# Mutating a nanobody against UPF0122 protein SAMN04487792_0668

Target, UPF0122 protein SAMN04487792_0668: MDELEKNETIGDLYAYYGKLLTKSQQNYFEDYYYNDLSLSEIAANHQVSRQAVYDNLRRCRKLLFNYEEKLQMQKEYNEIEQALASLSEIVKQKKQDQALSLINDLLAKMRGE

Starting nanobody: EVQLVESGGGLVRAGGSLRLSCAASLRIPPGIKVIYGWFRQDPGKEREFVAAINRSSDITSYPDSVKGRFTISKDNARNAVYLQMNNLKPEDTAVYYCAVVVINVGTLTSIKYWGQGTQVTVSS

The site is largely helical. Target Tyr16, Tyr17, Leu20 and Met73 offer a hydrophobic surface to binder Ile35, Phe39 and Ile103, while target Glu76 forms a salt bridge with binder Lys33 and hydrogen bonds with binder Asn54 and Ser56. Numbering is sequential along each chain and follows no antibody scheme.

All structures and outcomes here are computational predictions and are not measured by experiment. Each mutant is made from and compared with the reference, the best design so far, which is initially the starting nanobody.

## 1. I35W+L108R+S110K

What follows from I35W+L108R+S110K, spanning CDR1 and CDR3? The mutant ranks far lower and has no reliable pose. In the reference, binder Ile35 sits against target Tyr17, Leu20 and Met73, binder Leu108 meets target Ala15, and binder Ser110 is peripheral. Tryptophan may crowd the hydrophobic patch, but the added charges could also be responsible.

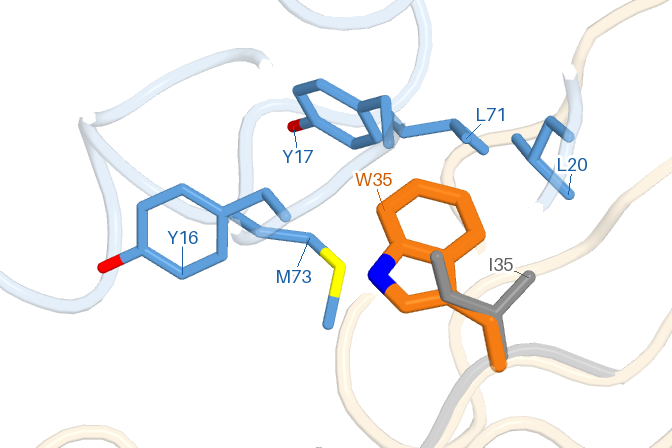
I35W is overlaid on the earlier pose near target Tyr17, Leu20 and Met73, with the old side chain gray, the new one orange and target residues blue. Each close-up shows one of several predicted models, with close polar atoms joined by dashes; the discussion ignores those that don't recur across predictions.

## 2. R55N

Does removing a CDR2 charge with R55N matter? The ranking is essentially unchanged, and the reference stays. Binder Arg55 only grazes target Arg111, and asparagine finds no lasting partner. Binder Ile59 also loses its packing against target Lys70 and Leu71, with no evident net cost.

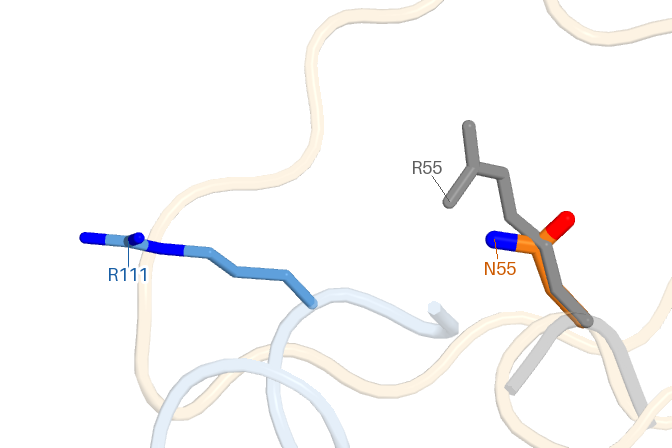
R55N is shown with target Arg111.

## 3. V101L

How does V101L, one extra carbon in CDR3, fare? It ranks lower. Binder Val101 rests against target Lys19, whereas the leucine mutant cannot be placed with confidence. The space may suit a short, beta-branched side chain better than a longer one.

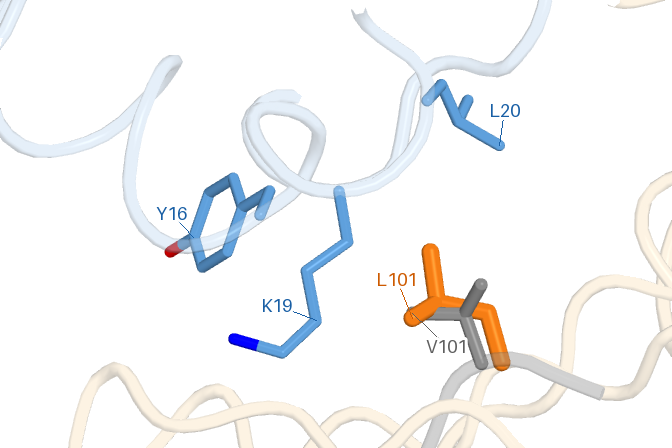
V101L is shown with target Tyr16, Lys19 and Leu20.

## 4. S56L+S57K+S110V

What happens when S56L+S57K+S110V replaces three serines? The calculation strongly disfavors it and yields no dependable pose. Binder Ser56 normally hydrogen-bonds to target Glu76, while binder Ser57 and Ser110 only brush the target. Leucine cannot make that bond, a plausible cost, although the mutations are not separated here.

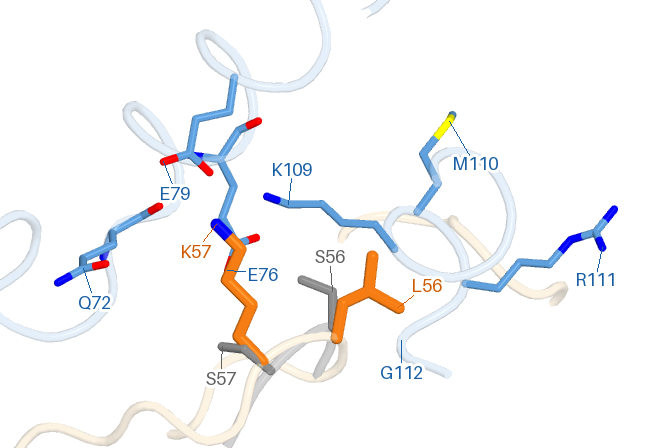
S56L+S57K is overlaid on the earlier pose near target Gln72, Glu76 and Arg111.

## 5. K33R+N54L

Where does K33R+N54L place? It ranks far below the reference, with an uncertain pose. Binder Lys33 and Asn54 both engage target Met73 and Glu76, and the asparagine also hydrogen-bonds to the backbone of target Leu71. Arginine keeps the charge in a bulkier form, while leucine gives up side-chain hydrogen bonding. Either could disturb this cluster.

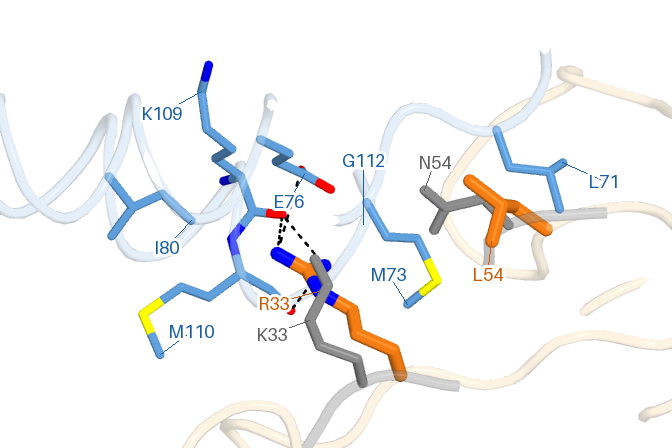
K33R+N54L is shown with target Leu71, Met73 and Glu76.

## 6. N54G

What does N54G do alone? This mutant is heavily disfavored, and no trustworthy pose emerges. Glycine removes the CDR2 side chain that links target Leu71, Met73 and Glu76. The amide's hydrogen bonds probably anchor the loop, though glycine's flexibility may also contribute.

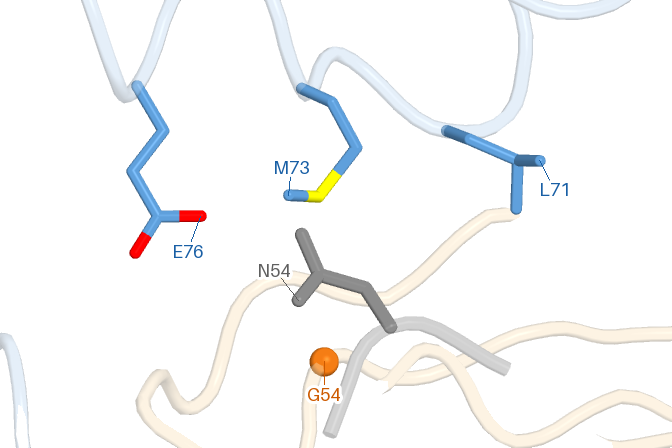
N54G is shown with target Leu71, Met73 and Glu76.

## 7. I103F+L108F

How do the aromatic rings of I103F+L108F affect CDR3? The mutant ranks lower and lacks a reliable pose. In the reference, binder Ile103 lies against target Tyr16 and Met73, and binder Leu108 against target Ala15. Both positions stay hydrophobic, so size or shape at one or both is the likely problem.

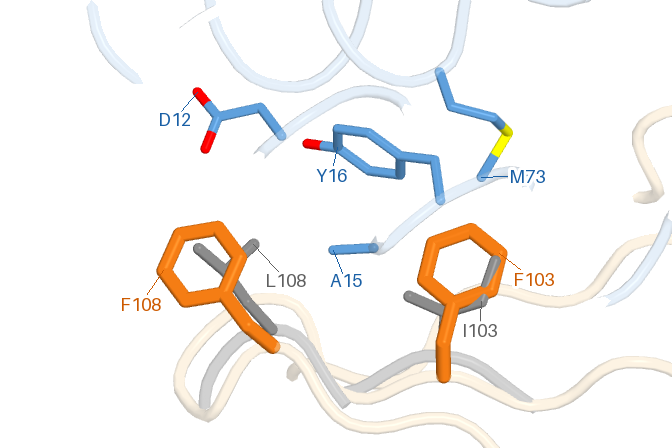
I103F+L108F is shown with target Ala15, Tyr16 and Met73.

## 8. R55D

What comes of reversing a charge with R55D? The mutant ranks higher and becomes the reference. The contacts do not explain this: aspartate has no steady partner where arginine grazed target Arg111, and binder Ile59 loses the same packing as with R55N. Since neutral asparagine brings no gain, the negative charge may help through longer-range attraction to target Arg111.

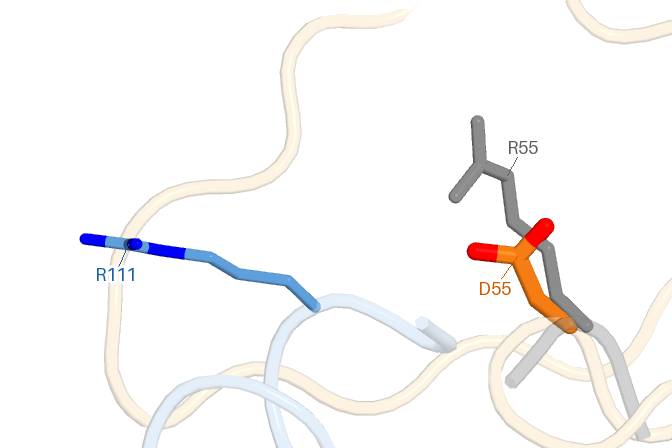
R55D is shown with target Arg111.

## 9. K112R

Does K112R in CDR3 shift the ranking? It comes out about level and is not kept. Like lysine, the binder's arginine lies against target Lys19 and hydrogen-bonds to its backbone. Either long, basic side chain appears able to do this job.

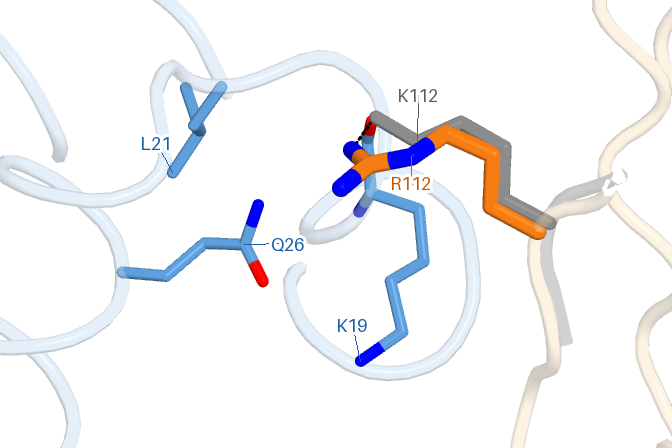
K112R is shown with target Lys19, Leu21 and Gln26.

## 10. I35N+K112E

How does I35N+K112E compare? It ranks far lower, with no dependable pose. Asparagine puts a polar group where binder Ile35 meets target Tyr17, Leu20 and Met73. Glutamate cannot donate the hydrogen bond that binder Lys112 gives to the backbone of target Lys19. Either loss could account for the drop.

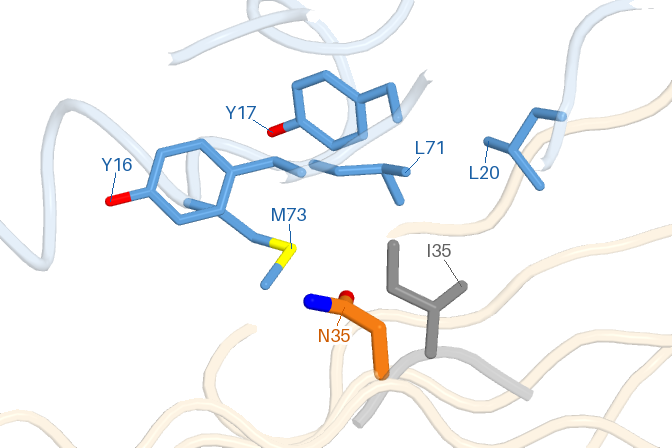
I35N is shown with target Tyr17, Leu20 and Met73.

## 11. K33V

What is the effect of K33V in CDR1? The calculation strongly disfavors it and cannot settle on a pose. In the current reference, binder Lys33 packs against target Met73, although its initial salt bridge to target Glu76 is not seen. Valine may be too short to keep that packing, and it also removes a positive charge near the glutamate.

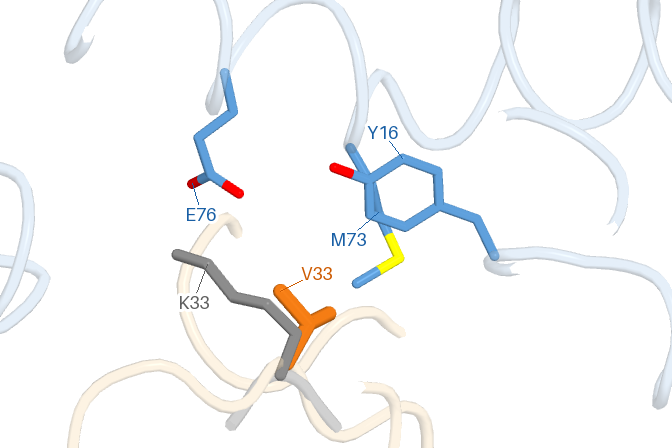
K33V is overlaid on the earlier pose near target Tyr16, Met73 and Glu76.

## 12. S61K+S110D

What if S61K+S110D adds two opposite charges? The mutant falls far down the ranking, and its pose is uncertain. Binder Ser61 fits against target Lys70 and Leu71, where lysine could bring crowding and repulsion. Binder Ser110 only skims target Ala15 and Lys19, but a cost from aspartate cannot be excluded.

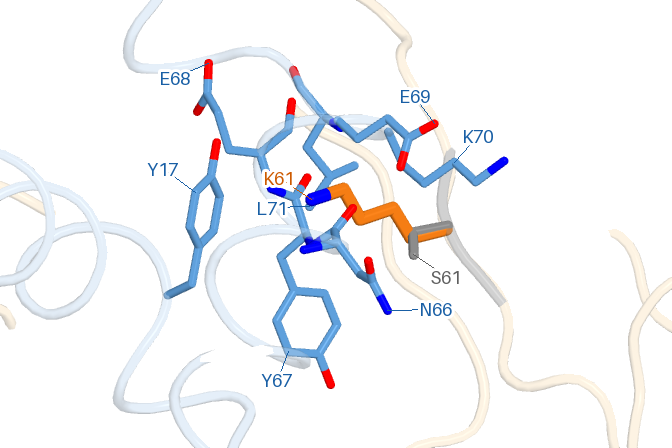
S61K is overlaid on the earlier pose near target Tyr67, Lys70 and Leu71.

## 13. T60N+S61T+I103F

How does T60N+S61T+I103F fare? It is strongly disfavored and cannot be reliably placed. Binder Thr60 lightly touches target Lys70 and Leu71, binder Ser61 packs against them, and binder Ile103 meets target Tyr16 and Met73. Added bulk may spoil these fits. I103F appears in a second lower-ranked mutant, but again with other mutations, so its share is unknown.

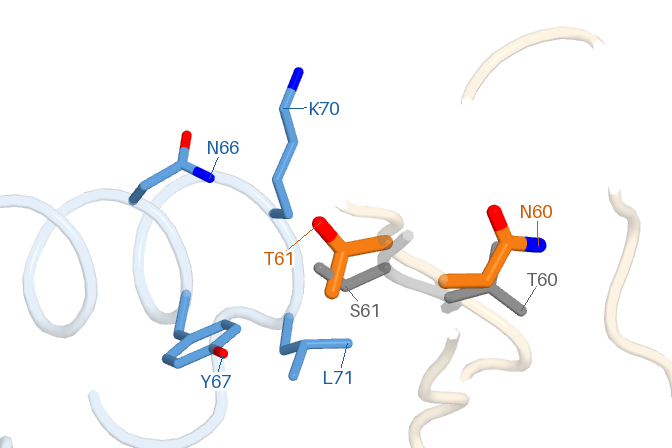
T60N+S61T is shown with target Tyr67, Lys70 and Leu71.

## 14. V34L

Does V34L in CDR1 make a difference? The mutant is neither favored nor disfavored, so the reference stands. Both side chains make only glancing contact with target Met73, which may be why the extra carbon is tolerated.

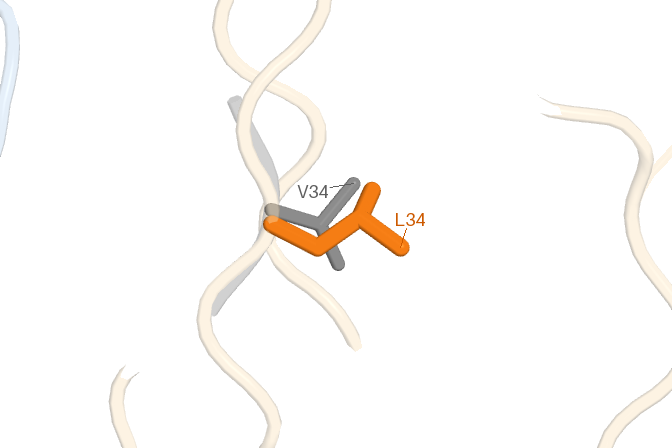
V34L is shown with no target residue close enough to be drawn.

## 15. S56K

What does S56K do in CDR2? It ranks lower. Binder Ser56 hydrogen-bonds to target Glu76, and a lysine might be expected to form a salt bridge there. Instead it merely brushes target Met110, Arg111 and Gly112. The short hydroxyl seems to have the reach that suits the glutamate.

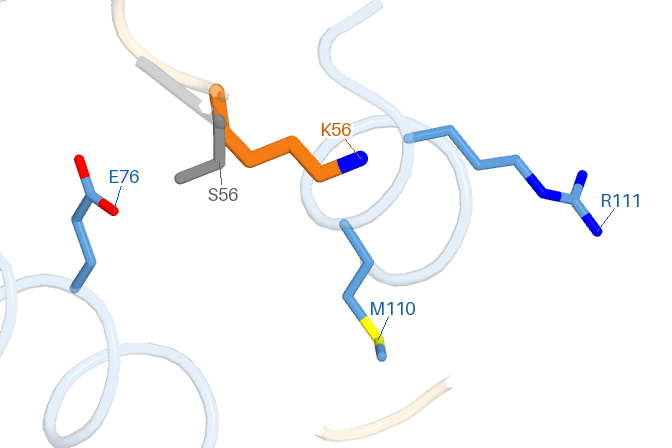
S56K is shown with target Glu76, Met110 and Arg111.

## 16. V105P+K112R

Where does the CDR3 pair V105P+K112R land? The calculation favors it, and both mutations join R55D in the reference. Binder Val105 at this stage packs only against target Tyr16, whereas proline also reaches target Tyr77. Binder Arg112 keeps the contacts with target Lys19, and binder Asn54 regains packing against target Met73. Because K112R alone is neutral on the same reference, proline probably supplies the gain, perhaps by fitting its ring against the tyrosines and stiffening the loop.

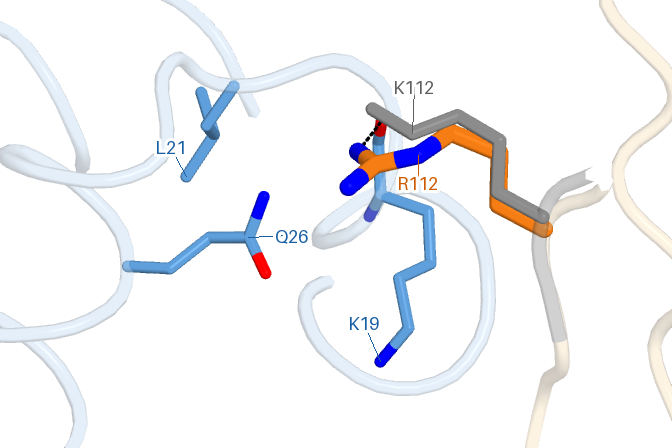
K112R is shown with target Lys19, Leu21 and Gln26.

## 17. P30F+V34I+I59R

What results from P30F+V34I+I59R, across CDR1 and CDR2? The mutant ranks higher and becomes the reference. Binder Pro30 has no steady contact, but phenylalanine settles against target Met110, a suitable hydrophobic partner. Where binder Ile59 only grazes the target, arginine packs against target Leu71 and Gln72 and hydrogen-bonds to the latter. Binder Ile34, like valine, hardly touches target Met73. The new contacts suggest positions 30 and 59 matter, but no mutant isolates either.

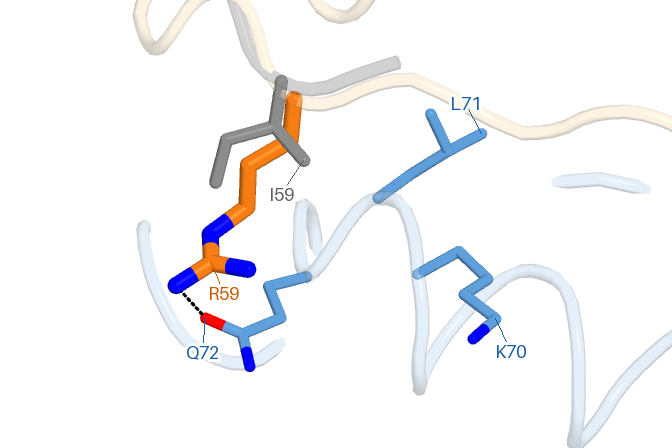
I59R is shown with target Lys70, Leu71 and Gln72.

## The resulting design

The best design overall carries P30F+V34I+R55D+I59R+V105P+K112R. It ranks far higher than the start, and its interface is predicted with confidence.

Its sequence: EVQLVESGGGLVRAGGSLRLSCAASLRIPFGIKIIYGWFRQDPGKEREFVAAINDSSDRTSYPDSVKGRFTISKDNARNAVYLQMNNLKPEDTAVYYCAVVVINPGTLTSIRYWGQGTQVTVSS

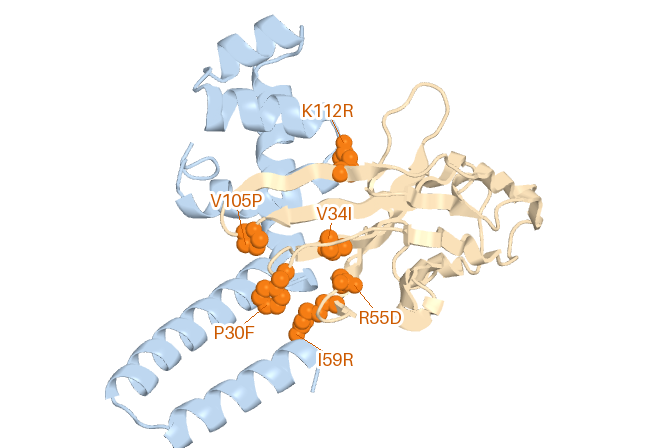
The whole final complex is shown with the target pale blue, the binder pale orange and side chains that differ from the start as orange spheres.

## What this target wants from a binder

The predictions favor keeping aliphatic side chains of the original size at binder positions 35, 101 and 103, facing target Tyr16, Tyr17, Lys19, Leu20 and Met73. Beside them, they favor a polar cluster around target Glu76: binder Lys33, Asn54 and Ser56, joined in the final model by Ser57. Lysine or arginine serves at binder position 112. In the framework, binder Phe39 and Phe49 meet target Leu20 and Tyr67, and binder Glu46 bonds to the backbone of target Lys23 and Ser24, though no mutant tests these.

At the edges, the calculation favors aspartate at binder position 55 and probably proline at 105. Binder Phe30 and Arg59 are favored as part of a combination.

The predictions argue against shortening binder Lys33, removing the side chain of Asn54, lengthening Val101 or putting lysine at 56. Less certainly, because the evidence comes from combined mutations, they disfavor bulky or polar residues at 35, larger ones at 61, aromatic rings at 103 and 108, and an acid at 112.